Biochemist: How does a binder grip a set of β-strands where hydrophobic side chains lie among glutamines, serines and aspartates? Covering the greasy parts also takes water away from their polar neighbours. That is the problem at this site on a DUF4426 domain-containing protein from Colwellia.

The target is: MKYITAIVFSFLSLNVIAEDGLVTQFVITKTIKISEESETRQIYNNAVLVNFNDVHSIDFKGQYTFKITTRTDDFKKVNLLINLKDISTGKPYYVGGHAMDLTVGDSASFELNHSNTNITYSVQLDTSYGKLP

The starting nanobody is: QVQLQESGGGLVQPGGSLRLSCAASGTDISDRAMGWYRQAPGKERELVASIFYLDFTRYAESVEGRFTISRDNVKNTLYLQMNSLKPEDTAMYYCRDKLSGSWGQGTQVTVSS

Predicted structure:
Amino acid sequence: MKYITAIVFSFLSLNVIAEDGLVTQFVITKTIKISEESETRQIYNNAVLVNFNDVHSIDFKGQYTFKITTRTDDFKKVNLLINLKDISTGKPYYVGGHAMDLTVGDSASFELNHSNTNITYSVQLDTSYGKLP
Amino acid sequence: QVQLQESGGGLVQPGGSLRLSCAASGTDISDRAMGWYRQAPGKERELVASIFYLDFTRYAESVEGRFTISRDNVKNTLYLQMNSLKPEDTAMYYCRDKLSGSWGQGTQVTVSS
Repeated sequence: MKYITAIVFSFLSLNVIAEDGLVTQFVITKTIKISEESETRQIYNNAVLVNFNDVHSIDFKGQYTFKITTRTDDFKKVNLLINLKDISTGKPYYVGGHAMDLTVGDSASFELNHSNTNITYSVQLDTSYGKLP
Repeated sequence: QVQLQESGGGLVQPGGSLRLSCAASGTDISDRAMGWYRQAPGKERELVASIFYLDFTRYAESVEGRFTISRDNVKNTLYLQMNSLKPEDTAMYYCRDKLSGSWGQGTQVTVSS
């Protein structure tokens, strides 16, 4: 009996790439220093699902514009660049950016400050895989 | 030195329930990103549930509605309540501190009639 050698394309790898993205859940704490003894805090929680190796800019109406840039060779170790804009007022304000390397499933925290302001933004961030629509 | 110790695994019939515990030391788990993962033989370790800052949670699609992650900040202990267990839930279950990357040693859950 003779066998015909079939070229097998791995649909599992293609399905993983086509179906999986990066979920970035985050909490932004905006702290406004009113005086040496007084401050207010505003807390915002949301999430974004994005493609790997892409740039996404998402407006969370009346709150923030969240821009996320991902770069990865293996879909496990990812370079993330986060850029944040505060759109909660009538005048958009660029808060800042933060770059990091992490493994999907890790969490991170960082602060974004602009010099000479009384406002500090703290970001708590968690990552996971998610299915793309 | 984050140390995590899982317990509460065992043998259970399909449709049954188990509650896993993860006792933590070397860090305070309040508001910290923590997760439960599982690994079946011959499979990759996968995220089952996570709890994040301010107790926001996420679940794997396969367990949503059946499993609940929670924590007791006084006891410094993470929990996974597993209801309506299925044979495909059979795996070694691991607790993880997602900030440090530390893992527990695991506890076996076996769902079999």

Structural biologist: All the structures and binding outcomes here are computational estimates, and none has been measured. Numbering runs sequentially along each chain, without an antibody scheme. Each candidate is made from, and compared with, the baseline, meaning the best design so far.

Biochemist: What does F52L do, in the nanobody's CDR2?

Structural biologist: It is predicted to boost binding and becomes the baseline. Leu52 keeps phenylalanine's contacts with target Gln25, Val27, Gln124 and Asp126, but drops Phe26 and Leu125. Binder Asp31 and Tyr53 gain backbone hydrogen bonds to target Gln124, though Tyr53 stops packing against it, and binder Phe56 reaches target Ile43. The smaller side chain may let its neighbours settle.

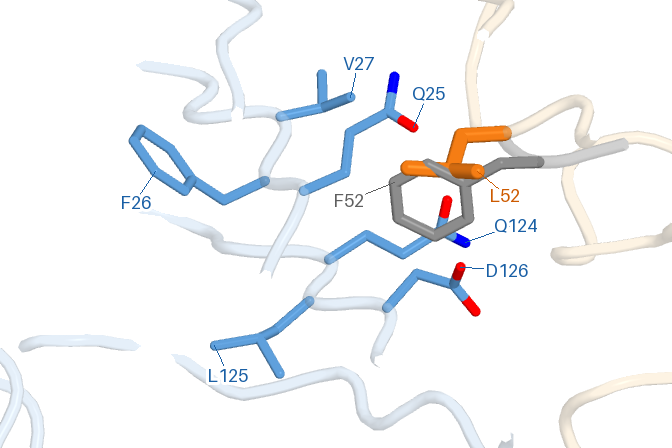
F52L beside target Gln25, Val27, Gln124 and Asp126, with the old side chain gray, the new one orange and target residues blue. Dashes in these pictures mark polar contacts in a single prediction; some don't hold up in repeat predictions, and the text doesn't count them.

Biochemist: And Y53F in CDR2, with R96H and G101Y in CDR3?

Structural biologist: That candidate comes out far behind in the prediction, with no reliable placement. In the baseline, Tyr53 lies against target Val27, Gly101 grazes target Asp106, and Arg96 forms a salt bridge with that aspartate. Mostly neutral histidine could forfeit the bridge, and tyrosine could crowd the glycine's spot, but the effects can't be separated.

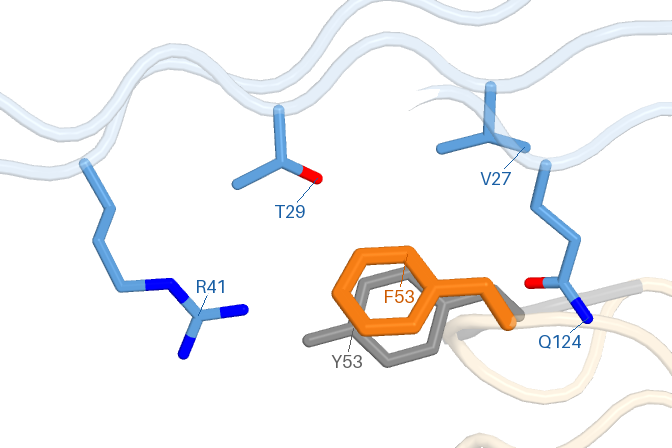
Y53F with target Val27, Thr29, Arg41 and Gln124.

Biochemist: What about A33L in CDR1, plus S50Q and R58E in CDR2?

Structural biologist: It is much less likely to bind, by the model, and its position is uncertain. Binder Ala33 and Ser50 sit just within reach of target Asp126, while Arg58 rests on target Gln25. Larger side chains may not fit, and glutamate brings negative charge toward a site that already carries aspartates.

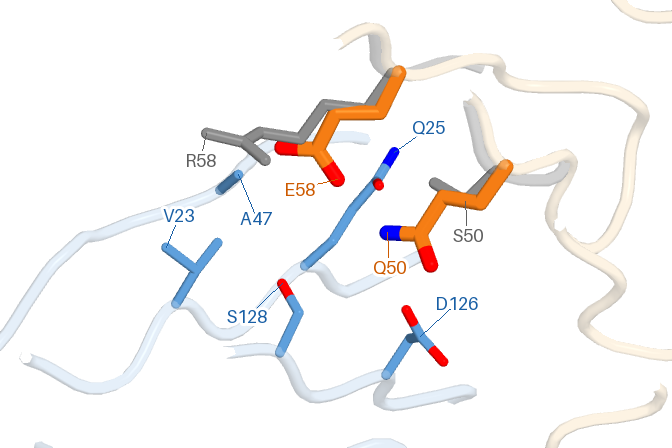
R58E and S50Q laid onto the earlier pose, near target Gln25, Ala47 and Asp126.

Biochemist: Suppose we combine S50F, Y53I and K98Q?

Structural biologist: Predicted binding is far weaker, and no trustworthy complex emerges. In CDR3, Lys98 pairs with target Asp126 and hydrogen-bonds to the target backbone at Gly105 and Thr127. Removing its charge while putting a ring beside that aspartate could be costly, though no substitution is isolated here.

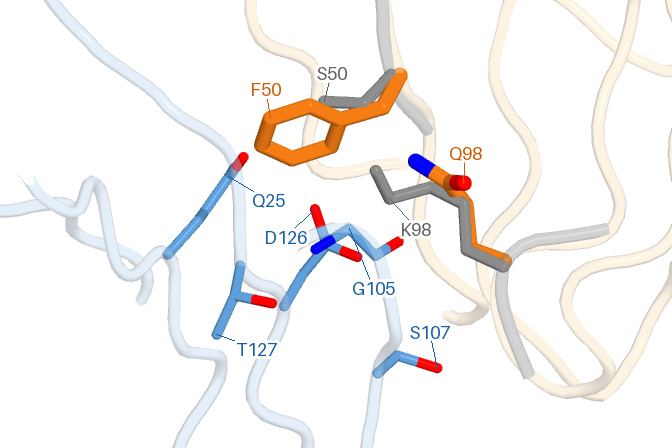
K98Q and S50F overlaid on the earlier pose, with target Gln25, Gly105, Ser107 and Asp126.

Biochemist: How does T57S fare?

Structural biologist: It comes out ahead in the prediction and is carried forward. In CDR2, Thr57 only brushes target Gln25, and Ser57 makes no consistent contact, so the contacts don't explain the gain.

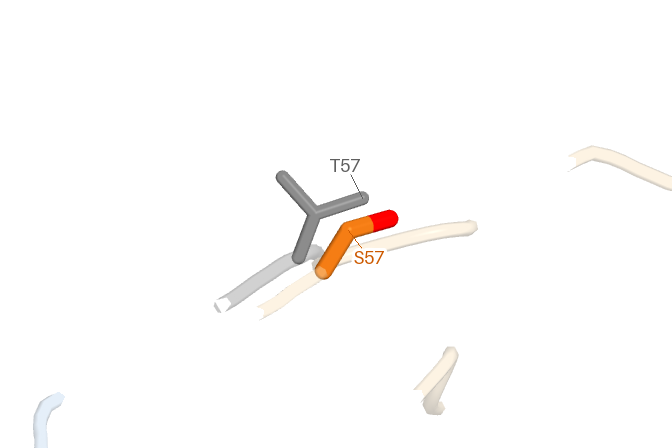
T57S, with no target residue close enough to be drawn.

Biochemist: And Y53I alone?

Structural biologist: That is expected to reduce affinity, so the baseline stands. Isoleucine keeps the contact with target Val27 and the backbone hydrogen bond to target Gln124, and even adds packing against that glutamine. Nothing there accounts for the decline.

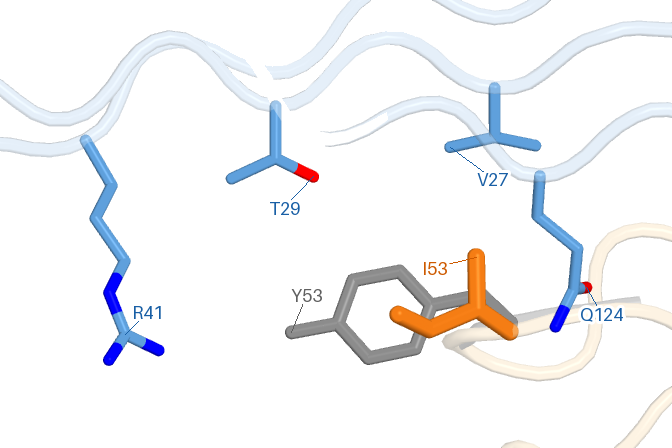
Y53I among target Val27, Thr29, Arg41 and Gln124.

Biochemist: What if Y53I comes with L54H and R96K?

Structural biologist: Predicted binding is much stronger, and all three join the baseline. Ile53 behaves as before, and His54 takes over leucine's contact with target Ile43. Lys96 preserves the salt bridge to target Asp106 and gains a hydrogen bond to the target's Gly105 backbone, one that arginine also makes in an earlier baseline. Binder Lys98 now leans on Asp106 too. Since Y53I alone is unfavorable, the gain presumably involves one or both of its companions.

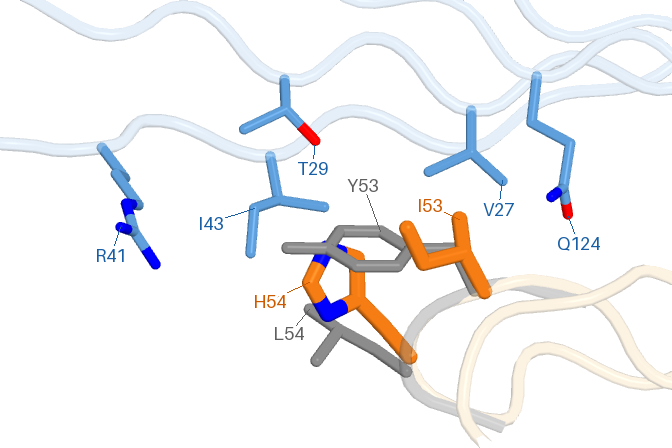
Y53I and L54H with target Val27, Ile43 and Gln124.

Biochemist: What happens with S50T, H54Y and F56H, all in CDR2?

Structural biologist: Together they are predicted to diminish binding sharply, leaving no dependable arrangement. The baseline's Phe56 covers target Val27, Ile43 and Asn45, with His54 also against that isoleucine. A more polar ring at 56 may suit this largely hydrophobic patch poorly, although added bulk at 50 or 54 could matter too.

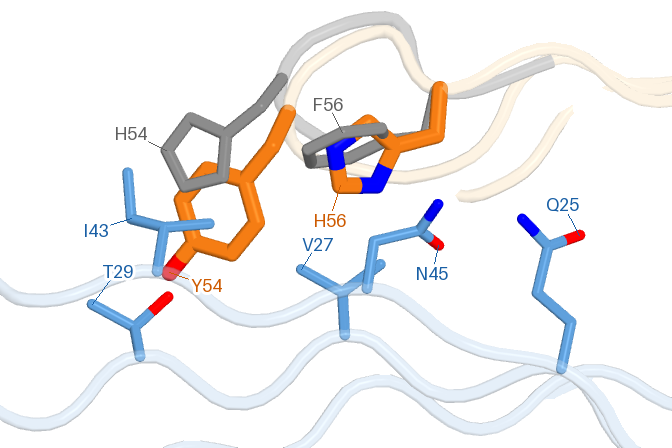
H54Y and F56H laid onto the earlier pose, by target Val27, Ile43 and Asn45.

Biochemist: How about R58T?

Structural biologist: The candidate is less likely to bind, by the model. Arg58 stretches along target Gln25 and Ala47, whereas threonine scarcely reaches the glutamine. Arginine has no salt bridge here, so its value may lie in its length.

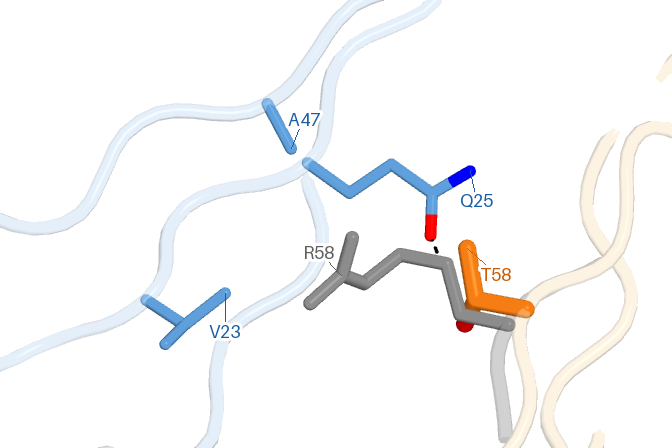
R58T next to target Val23, Gln25 and Ala47.

Biochemist: And F56P?

Structural biologist: It falls far behind in the prediction, and the nanobody can't be placed with confidence. The ring that covers target Val27, Ile43 and Asn45 is gone. Proline also restricts the backbone and lacks an amide hydrogen, so CDR2 might change shape.

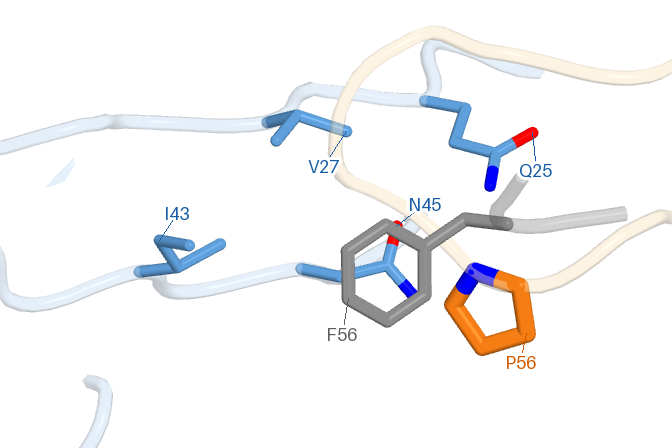
F56P superimposed on the earlier pose, with target Val27, Ile43 and Asn45.

Biochemist: What does R58S give?

Structural biologist: Weaker predicted binding, so arginine stays. Serine hydrogen-bonds to target Gln25 but gives up the packing against it and Ala47. Elsewhere, binder Tyr37 replaces Lys96 in bonding to target Gly105, and binder Lys98 and Leu99 lose backbone hydrogen bonds to target Ser107, which Leu99 now rests against. The new contacts apparently don't repay the losses.

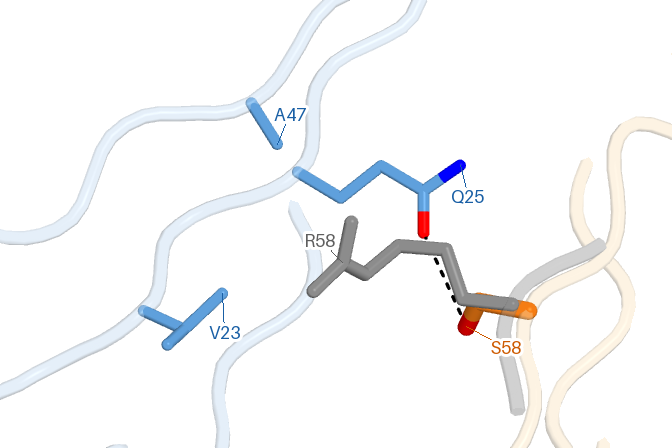
R58S with target Val23, Gln25 and Ala47.

Biochemist: What about L52F, restoring the original residue in this setting?

Structural biologist: It is expected to reduce affinity greatly. Leu52 nestles among target Gln25, Val27, Gln124 and Asp126, while the phenylalanine version finds no convincing fit. The ring is probably too bulky to sit comfortably there.

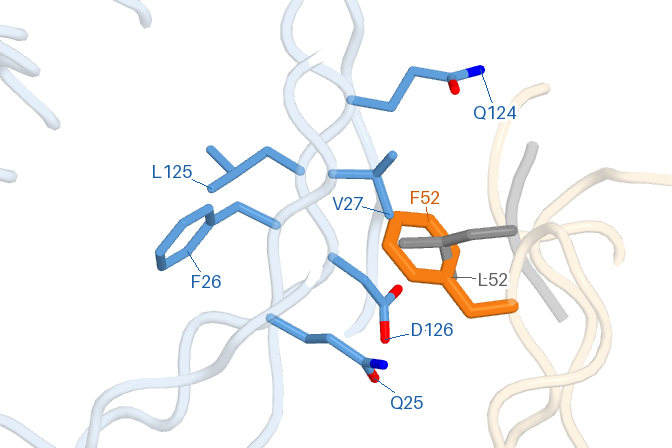
L52F amid target Gln25, Val27, Gln124 and Asp126.

Biochemist: And F56S?

Structural biologist: By the model, it is far less likely to bind, with no well-defined complex. Serine has none of proline's backbone restrictions, so the shared problem seems to be losing a large hydrophobic surface over target Val27 and Ile43.

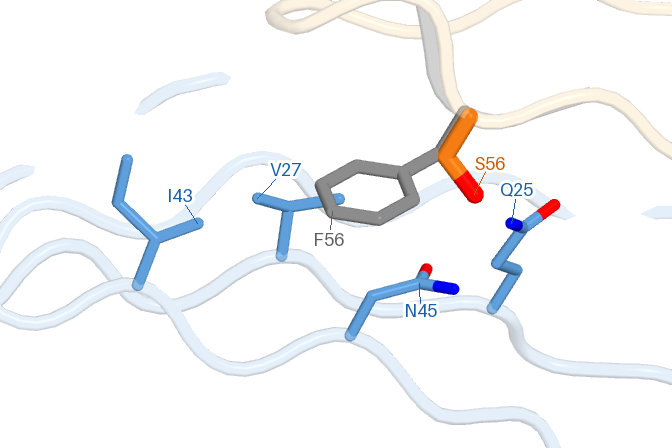
F56S laid onto the earlier pose, facing target Val27, Ile43 and Asn45.

Biochemist: How do D31E, L52F and L99V do, one in each CDR?

Structural biologist: They come out far behind in the prediction. Phe52 adds contacts with target Phe26 and Leu125, but binder Glu31 and Ile53 lack the backbone hydrogen bonds to target Gln124, Val99 lacks the one to target Ser107, and Phe56 leaves target Ile43. This largely reverses the changes seen with F52L, which points to the ring, though the other substitutions may contribute.

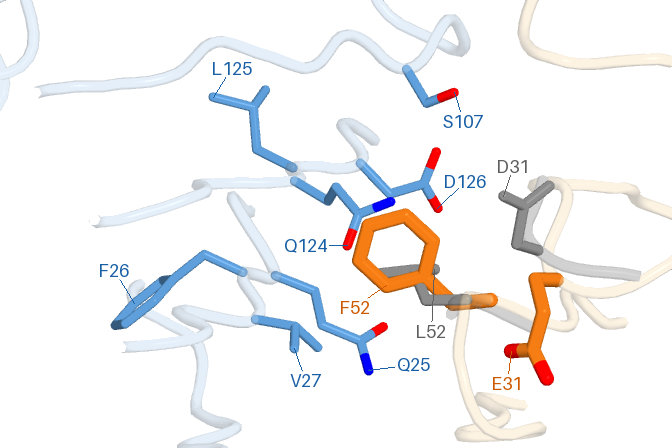
L52F and D31E with target Gln25, Phe26, Val27, Gln124 and Asp126.

Biochemist: What about D28T in CDR1, with K98T and L99A in CDR3?

Structural biologist: The combination is expected to enhance affinity and is kept. Thr98 gives up lysine's salt bridge to target Asp126 and its bond to target Gly105, but retains the backbone pairing with target Ser107 and adds a side-chain hydrogen bond to it. Binder Ser50 now hydrogen-bonds to Asp126, perhaps compensating, and Leu52 reaches target Phe26. Ala99 keeps leucine's backbone bond to Ser107, while binder position 28 has no lasting contact either way. No single substitution can take the credit.

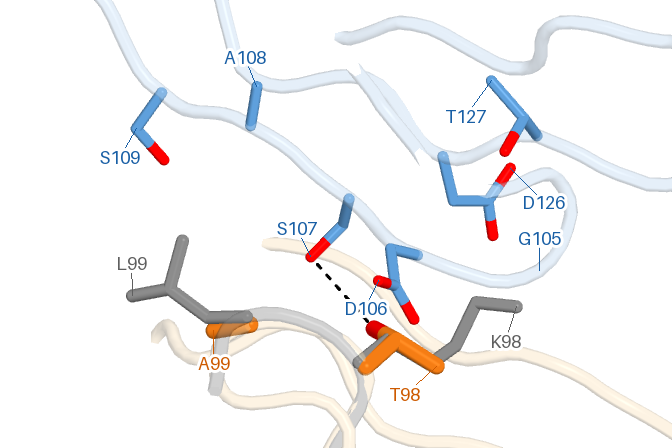
K98T and L99A beside target Gly105, Asp106, Ser107 and Asp126.

Biochemist: Which design is best overall?

Structural biologist: That one, carrying D28T, F52L, Y53I, L54H, T57S, R96K, K98T and L99A. Its predicted binding is far stronger than the starting nanobody's, and its interface is modelled with confidence.

Its sequence is: QVQLQESGGGLVQPGGSLRLSCAASGTTISDRAMGWYRQAPGKERELVASILIHDFSRYAESVEGRFTISRDNVKNTLYLQMNSLKPEDTAMYYCKDTASGSWGQGTQVTVSS

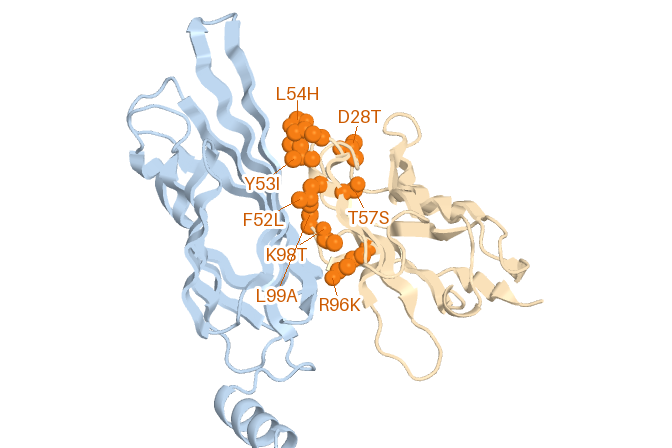
The whole final complex, with the target pale blue, the binder pale orange and side chains that differ from the start as orange spheres.

Biochemist: So what does this target want from a binder?

Structural biologist: The predictions favor a CDR2 that covers target Val27 and Ile43 with well-sized hydrophobic groups, above all leucine at binder position 52 and phenylalanine at 56. A long arginine at 58 suits target Gln25. Binder Ile53 and His54 extend the cover, but have support only in combination with Lys96.

They also favor partners for the surrounding polar groups: a positive side chain at binder position 96 for target Asp106, a small serine at 50 for target Gln25 and Asp126, and backbone hydrogen bonds from 31 and 53 to target Gln124 and from 98 and 99 to target Ser107. Threonine and alanine serve together at 98 and 99, so a charge at 98 appears dispensable.

They argue against phenylalanine at 52, serine or proline at 56, and short polar residues at 58. Enlarging binder Ser50 looks risky too, although that evidence comes only from combined substitutions.